The target is the PilT protein domain protein from Granulicella tundricola, possibly a single domain of it.

Target sequence: MDLLLDSHPMLWSMYEPERLSPSVASLIFDRTNRLFASLGSIMDISHKAAFHKLPLVGSNVYKLLEQLRKYDCTILPITQPDVLAATALPLIHGDPFDRLYIAQAQRHRLTILTKDEHMKKYDVQTIW

Starting nanobody, numbered sequentially along the chain: EVQLVESGGGLVQAGGSLRLSCVASGITISNAIMAWYRQPPGNERDWVATILGTKTDYADSVKGRFTVSRDNAKNTLYLQMNSLEPEDTATYYCWDFDDDIWGQGTLVTVSS

Predicted starting complex, target first:
Amino acid sequence: MDLLLDSHPMLWSMYEPERLSPSVASLIFDRTNRLFASLGSIMDISHKAAFHKLPLVGSNVYKLLEQLRKYDCTILPITQPDVLAATALPLIHGDPFDRLYIAQAQRHRLTILTKDEHMKKYDVQTIW
Amino acid sequence: EVQLVESGGGLVQAGGSLRLSCVASGITISNAIMAWYRQPPGNERDWVATILGTKTDYADSVKGRFTVSRDNAKNTLYLQMNSLEPEDTATYYCWDFDDDIWGQGTLVTVSS
Repeated sequence: MDLLLDSHPMLWSMYEPERLSPSVASLIFDRTNRLFASLGSIMDISHKAAFHKLPLVGSNVYKLLEQLRKYDCTILPITQPDVLAATALPLIHGDPFDRLYIAQAQRHRLTILTKDEHMKKYDVQTIW
Repeated sequence: EVQLVESGGGLVQAGGSLRLSCVASGITISNAIMAWYRQPPGNERDWVATILGTKTDYADSVKGRFTVSRDNAKNTLYLQMNSLEPEDTATYYCWDFDDDIWGQGTLVTVSS
């Protein structure tokens, strides 16, 4: 299964992996699954941390990237086709990082690992 | 829809204690990354404390005096403030990381 990690499972895997449910943990640690993370999600985490002066999260962006590398996680760059696909999504939610992330899931045929039920309104597969 | 409602603010003398509450709806607080901020009069909003799972972190100015916690049954985030000082006077806000949502704030005034 090709899994795109939401920011929530990325942060929990770094700070408290024991809080991941057994089902989520089995998906992340099953070596038959390919893991993906968007640079857009990493940017979103960094931006929120910086804008709200949240040093615990913001100071650890490099550590997050290192942790993702340890899981053999592929970090998706932001490409022009990603941006254009994001602009073409239905106007269900206004968050540009969510729209970019959904567009990348569609273009790369990834299943989104997320608890967010709002994602089901788009043409994407989700699991949790 | 996510809503955060702070309460527990008021007037307290220096050295006193106060416990702030933030009642959440639309999210399950046990799975949330949440923080407390404060805005002193005429100043910008400053970070106070964060809770992520069982991990907590505090601004240096409040370390040892403030404790963030949550009650999962009441879906409520708390800030216990001890040894209060006049410089702690501010409007205190709770904040949800995932949805980038703020409460309305609760005013704490610490008199000398």

All structures and outcomes here are computed predictions, and none comes from an experiment.

## Isoleucine at 32

With isoleucine in place of Ala32 in the binder's CDR1, the calculation shows no real preference. Alanine only grazes the target's Trp12, and the larger isoleucine still just brushes Trp12 and His8. Nearby, the binder's Asn31 gains a backbone hydrogen bond to target His8 while its Ser30 loses one to target Arg19, among other small exchanges. The extra bulk seems to find little to rest against, and the starting sequence remains the working design.

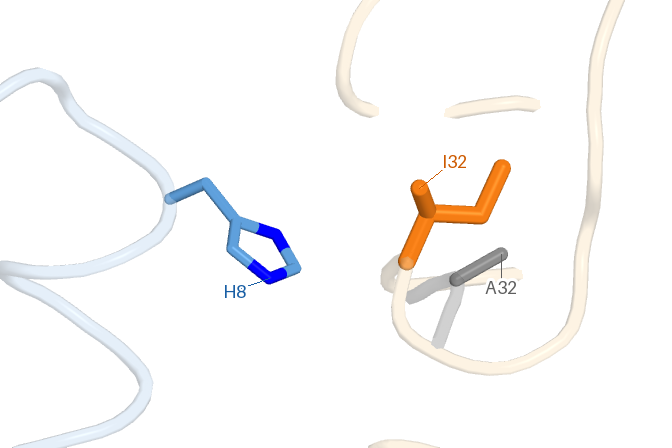
Isoleucine in place of Ala32 beside target His8, with the old side chain gray, the new one orange and the target blue. Dashes in these pictures mark polar contacts in a single prediction; a bond that most other predictions lack is treated as absent in the text.

## Tryptophan at 97

Tryptophan in place of Phe97 in CDR3 comes out about even with the working design. Phenylalanine nestles among the target's Leu11, Ile45, Lys48, Leu54 and Val57, with a backbone hydrogen bond to Lys48. Tryptophan keeps all of this and also reaches Ala49. This largely hydrophobic pocket appears to accept either aromatic side chain, and Phe97 stays.

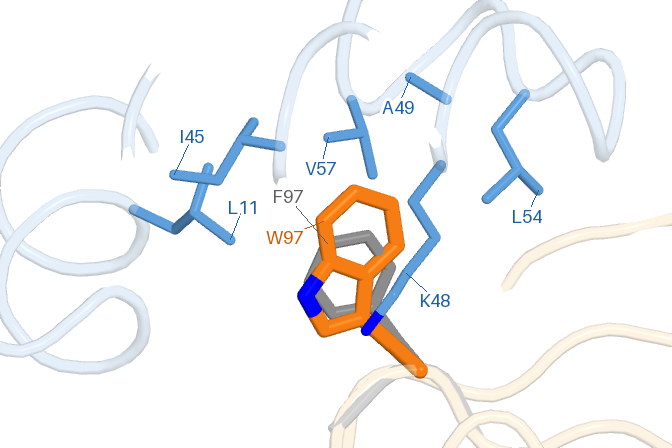
Tryptophan in place of Phe97, with target Leu11, Ile45, Lys48, Ala49, Leu54 and Val57.

## Glutamate at 100

A variant with glutamate in place of Asp100, also in CDR3, is neither favored nor disfavored. Both acids hydrogen bond to the target's His52. The longer glutamate lies against target Lys48 as well, but brings its negative charge close to target Asp95, and the binder's Glu44 loses a salt bridge to target Lys53. Gains and costs may simply cancel, and the swap is not kept.

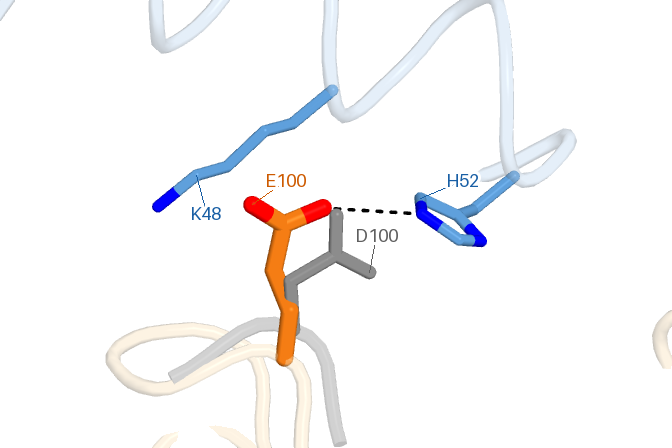
Glutamate in place of Asp100, with target Lys48 and His52.

## Aspartate at 97

Aspartate in place of Phe97 is strongly disfavored by the calculation. The variant cannot be placed reliably on the target, so there are no new contacts to compare. The likely cause is that a short, charged side chain cannot fill the space among target Leu11, Ile45, Leu54 and Val57, and would give up its surrounding water for little return. The working design keeps its phenylalanine.

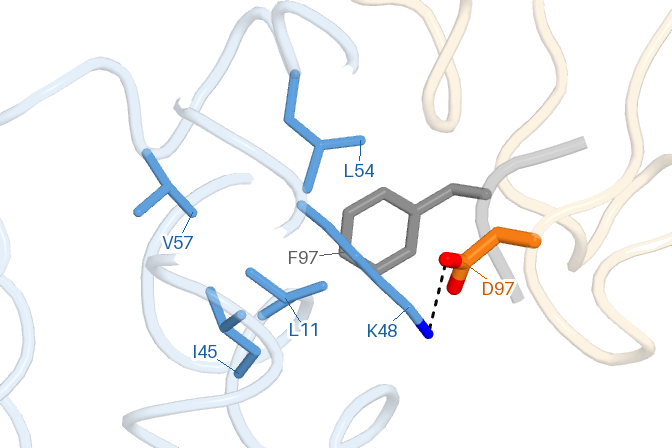
Aspartate in place of Phe97, with target Leu11, Ile45, Lys48, Leu54 and Val57.

## Tryptophan at 55

The calculation favors tryptophan in place of Lys55 in CDR2. Lysine makes only glancing contact with the target's Tyr15 and Glu16. Tryptophan settles against both, extends to Leu56 and forms a backbone hydrogen bond to Glu16. A broad, rigid ring probably covers this partly nonpolar surface better than a flexible charged chain, even with an acid nearby. Although the binder's Thr50 and Phe97 lose a little contact, this variant becomes the working design.

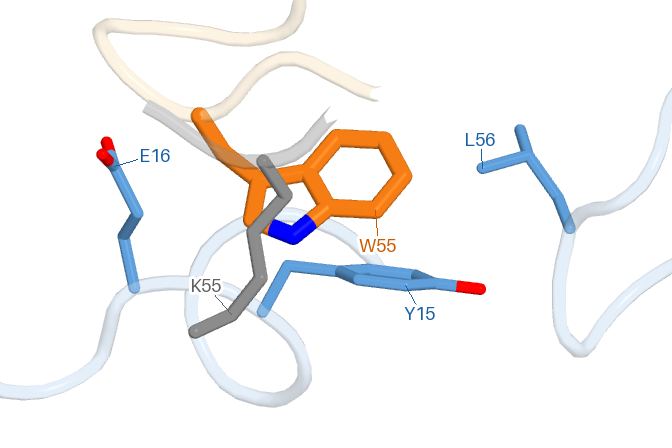
Tryptophan in place of Lys55, with target Tyr15, Glu16 and Leu56.

## Leucine at 53

Leucine in place of Gly53, in the same loop, is favored over the working design. Having no side chain, glycine hardly reaches the target's Trp12 and Glu16. Leucine rests against both and against Arg19, and its backbone hydrogen bonds to Glu16. It plausibly fills an empty space between the tryptophan ring and the carbon stems of the charged residues, and it may also steady the loop. The working design now carries both Leu53 and Trp55.

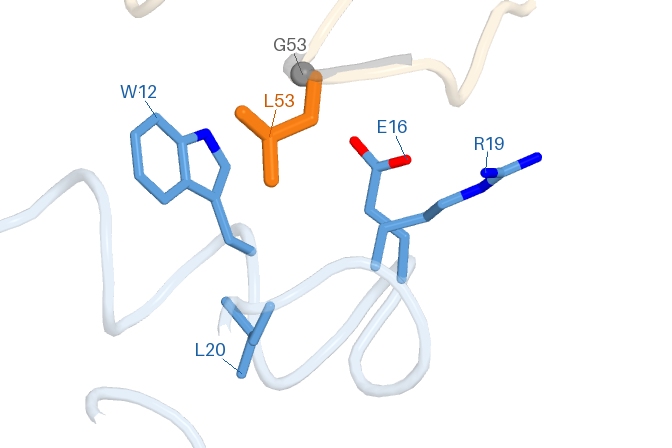
Leucine in place of Gly53, with target Trp12, Glu16, Arg19 and Leu20.

## Phenylalanine at 54

Between those two residues, phenylalanine in place of Thr54 leaves the predicted standing essentially unchanged. Threonine's side chain hydrogen bonds to the target's Glu16 and Arg19. Phenylalanine gives up those bonds but keeps the backbone bond to Glu16 and the contact with Arg19. This suggests that the hydroxyl is dispensable, or that the ring makes up for it. Thr54 is retained.

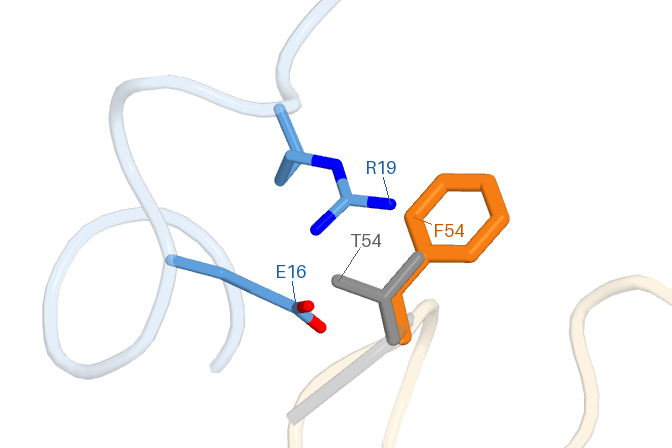
Phenylalanine in place of Thr54, with target Glu16 and Arg19.

## Glycine at 100

Glycine in place of Asp100 is disfavored. In the current working design, this CDR3 aspartate lies against the target's Lys48 and His52 and hydrogen bonds to the histidine. Glycine holds no lasting contact with the target. Losing the side chain's interactions is the simplest explanation, though a floppier loop could contribute, and the swap is dropped.

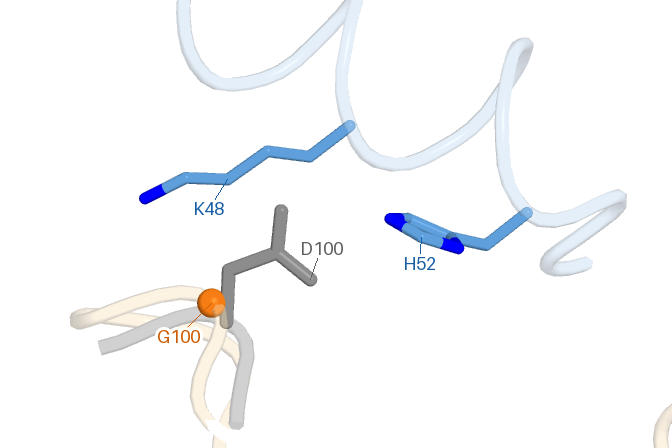
Glycine in place of Asp100, with target Lys48 and His52.

## Methionine at 50

Methionine in place of Thr50 in CDR2 makes no appreciable difference to the calculation. Threonine touches the target's Leu54, whereas methionine stretches along Leu54, Pro55 and Leu56. Meanwhile, the binder's Phe97 loses contact with target Leu11 and Leu54, and its Ile33 also slips off Leu11. The longer side chain seems to redistribute the hydrophobic packing without improving it, so threonine stays.

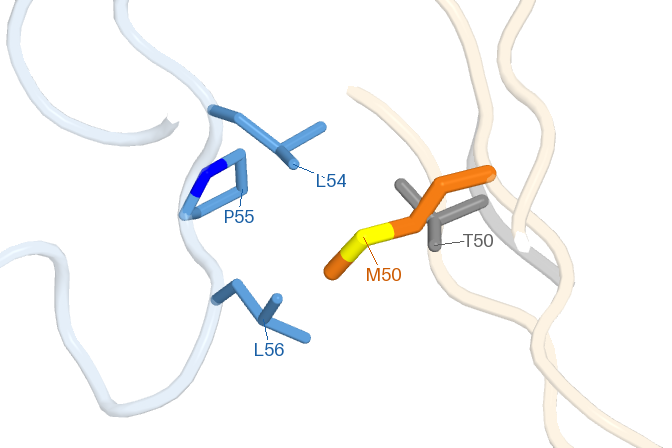
Methionine in place of Thr50, with target Leu54, Pro55 and Leu56.

## Methionine at 100

The variant with methionine in place of Asp100 is disfavored by the calculation and set aside. Methionine still lies against the target's Lys48 and His52, but the hydrogen bond to His52 is gone, as is the backbone bond from the binder's Phe97 to Lys48. Glutamate keeps the His52 bond and holds level, while glycine and methionine both lose it and fall behind. The position therefore appears to need an acidic or hydrogen-bonding group more than bulk.

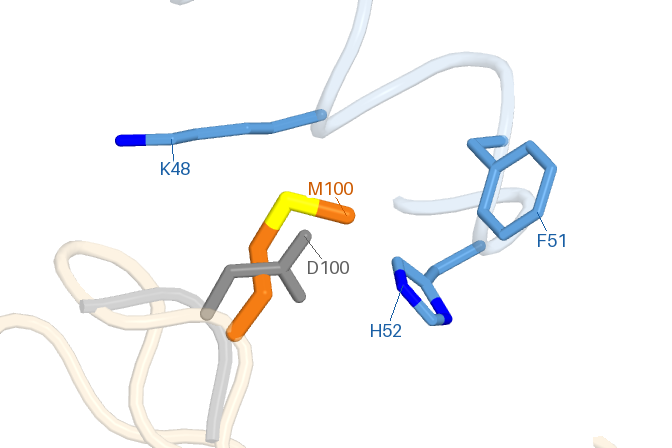
Methionine in place of Asp100, with target Lys48, Phe51 and His52.

## Aspartate at 28

The calculation is indifferent to aspartate in place of Thr28 in CDR1. Neither residue makes a persistent contact with the target, so the added charge presumably faces solvent and has little to act on. The working design is unchanged.

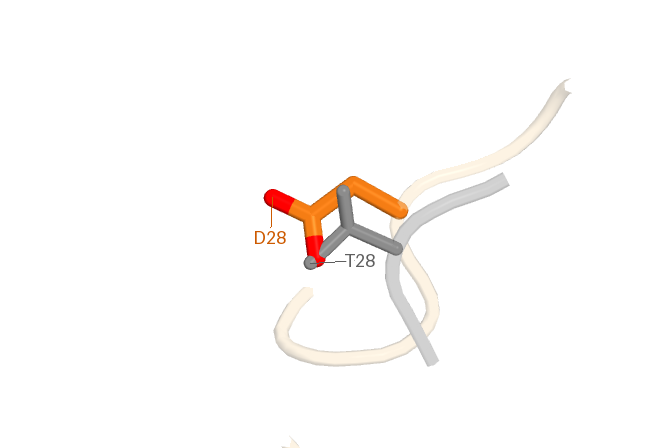
Aspartate in place of Thr28, with no target residue near enough to be drawn.

## Threonine at 31

Threonine in place of Asn31, further along CDR1, fares about as well as the working design. Asparagine sits against the target's Trp12 and Lys115 and hydrogen bonds to the lysine. Threonine preserves the contacts without the bond. A hydrogen bond to a flexible lysine may be worth little when water can substitute for it. Asn31 remains.

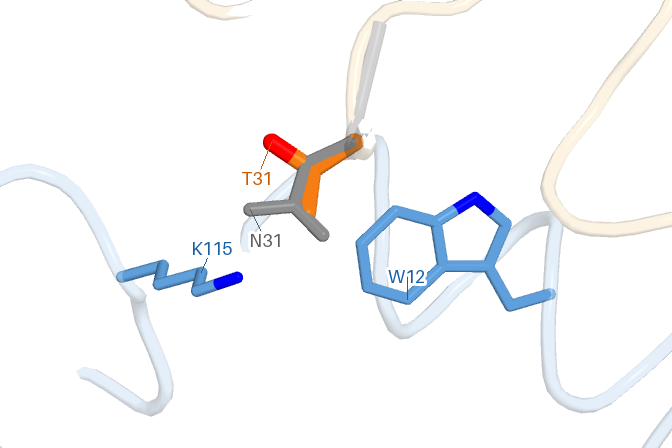
Threonine in place of Asn31, with target Trp12 and Lys115.

## Tyrosine at 33

Tyrosine in place of Ile33 in CDR1 is disfavored relative to the working design. Isoleucine fits against the target's His8 and Leu11. Tyrosine keeps those contacts, adds Trp12 and hydrogen bonds to the backbone of His8, while the binder's Phe97 loses touch with Leu11. Crowding by the ring is possible, but Phe97 loses the same contact in variants that hold level, so the contacts do not really explain the result. The swap is not carried forward.

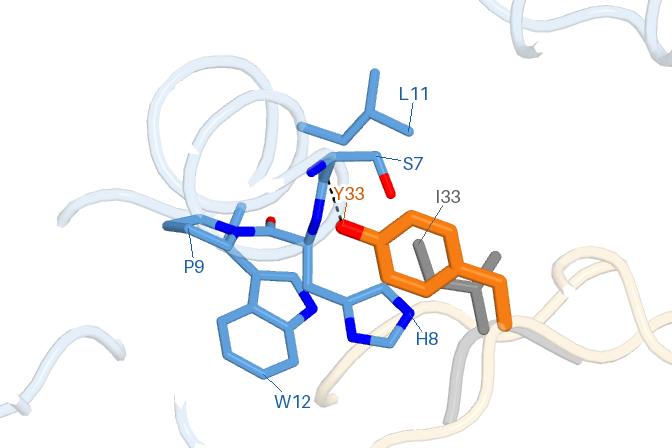
Tyrosine in place of Ile33, with target Ser7, His8, Pro9, Leu11 and Trp12.

## Glutamate at 52

The calculation heavily disfavors glutamate in place of Leu52 in CDR2. Leucine lies against the rings of the target's Trp12 and Tyr15. Glutamate still touches Trp12 and even hydrogen bonds to it, but leaves Tyr15, and the binder's Leu53 and Thr54 both lose their backbone bonds to target Glu16. A negative charge on this aromatic patch, close to another acid, probably unsettles the neighboring stretch of the loop. Leu52 stays in the working design.

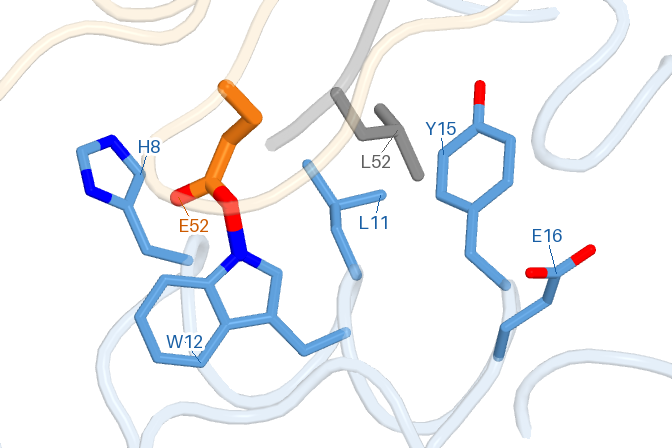
Glutamate in place of Leu52, with target His8, Leu11, Trp12, Tyr15 and Glu16.

## Glutamate at 95

Glutamate in place of Trp95 in the binder's CDR3 is disfavored by a wide margin. Tryptophan rests against the target's His52 and Leu54, and with glutamate there the prediction finds no dependable binding arrangement. The large ring likely supplies a nonpolar surface that a smaller, charged side chain cannot replace, and it may also support CDR3 itself. The swap is discarded.

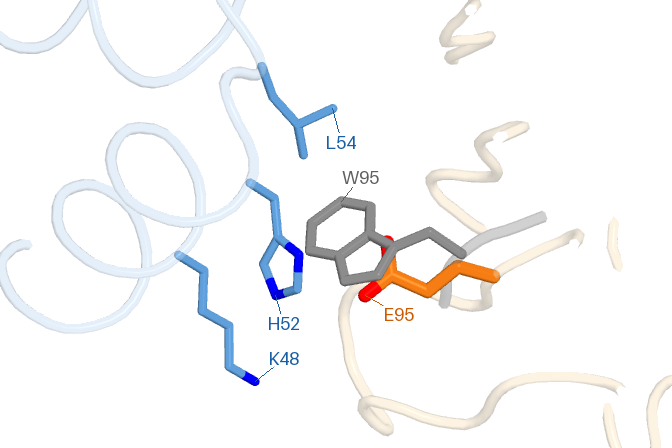
Glutamate in place of Trp95, with target Lys48, His52 and Leu54.

## Isoleucine at 50

Isoleucine in place of Thr50 ends up level with the working design. It keeps threonine's contact with the target's Leu54 and adds Leu56, but the binder's Phe97 comes away from Leu54. As with methionine, a more hydrophobic residue at this CDR2 position seems to trade one contact for another, and Thr50 is kept.

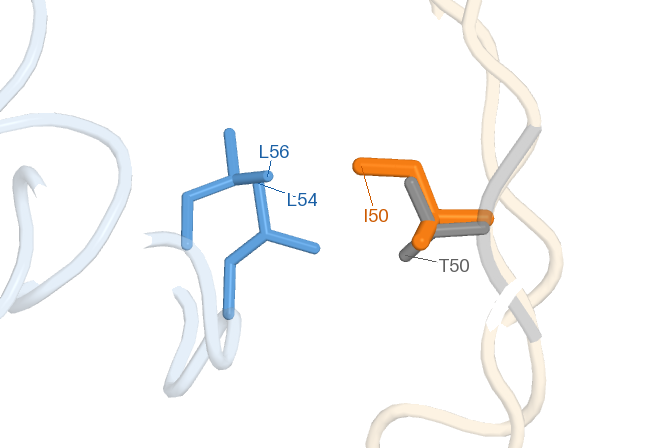
Isoleucine in place of Thr50, with target Leu54 and Leu56.

## The resulting design

The best design overall carries leucine in place of Gly53 and tryptophan in place of Lys55. The calculation strongly favors it over the starting nanobody, though confidence in its predicted interface is only moderate.

Final sequence: EVQLVESGGGLVQAGGSLRLSCVASGITISNAIMAWYRQPPGNERDWVATILLTWTDYADSVKGRFTVSRDNAKNTLYLQMNSLEPEDTATYYCWDFDDDIWGQGTLVTVSS

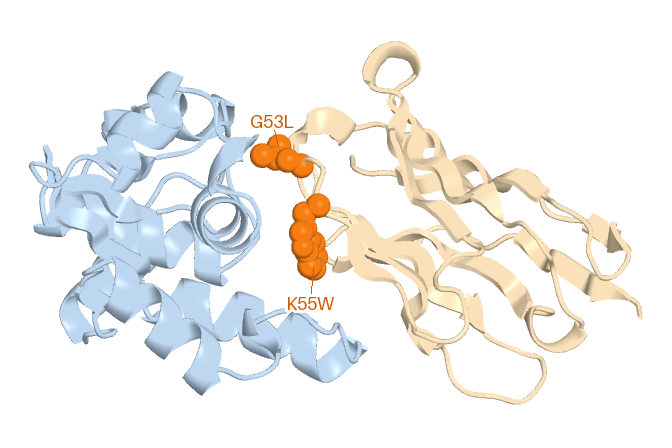
The whole final complex, with the target pale blue, the binder pale orange and the side chains that differ from the start as orange spheres.

## What the target wants

The predictions favor nonpolar side chains in CDR2 that cover the target's Trp12, Tyr15, Glu16 and Arg19. Leucine suits binder positions 52 and 53, and tryptophan at 55 extends the coverage to target Leu56, with the loop's backbone hydrogen bonding to Glu16. Both improvements come from giving a large hydrophobic side chain to a position that previously only skimmed this surface.

In CDR3, they favor phenylalanine or tryptophan at 97 for the pocket around target Leu11, Ile45 and Leu54, tryptophan at 95 against target His52 and Leu54, and aspartate or glutamate at 100 to hydrogen bond with His52. The binder's framework residues Tyr37, Glu44, Trp47 and Trp102 also meet the target's His52 to Pro55 stretch in the model, but their importance is untested.

Binder positions 28, 31, 32, 50 and 54 tolerate the swaps tried without a predicted gain, so extra contact alone is not enough. The calculation argues against tyrosine in place of Ile33, against glycine or methionine at 100 and, most strongly, against an acid at hydrophobic positions 52, 95 and 97.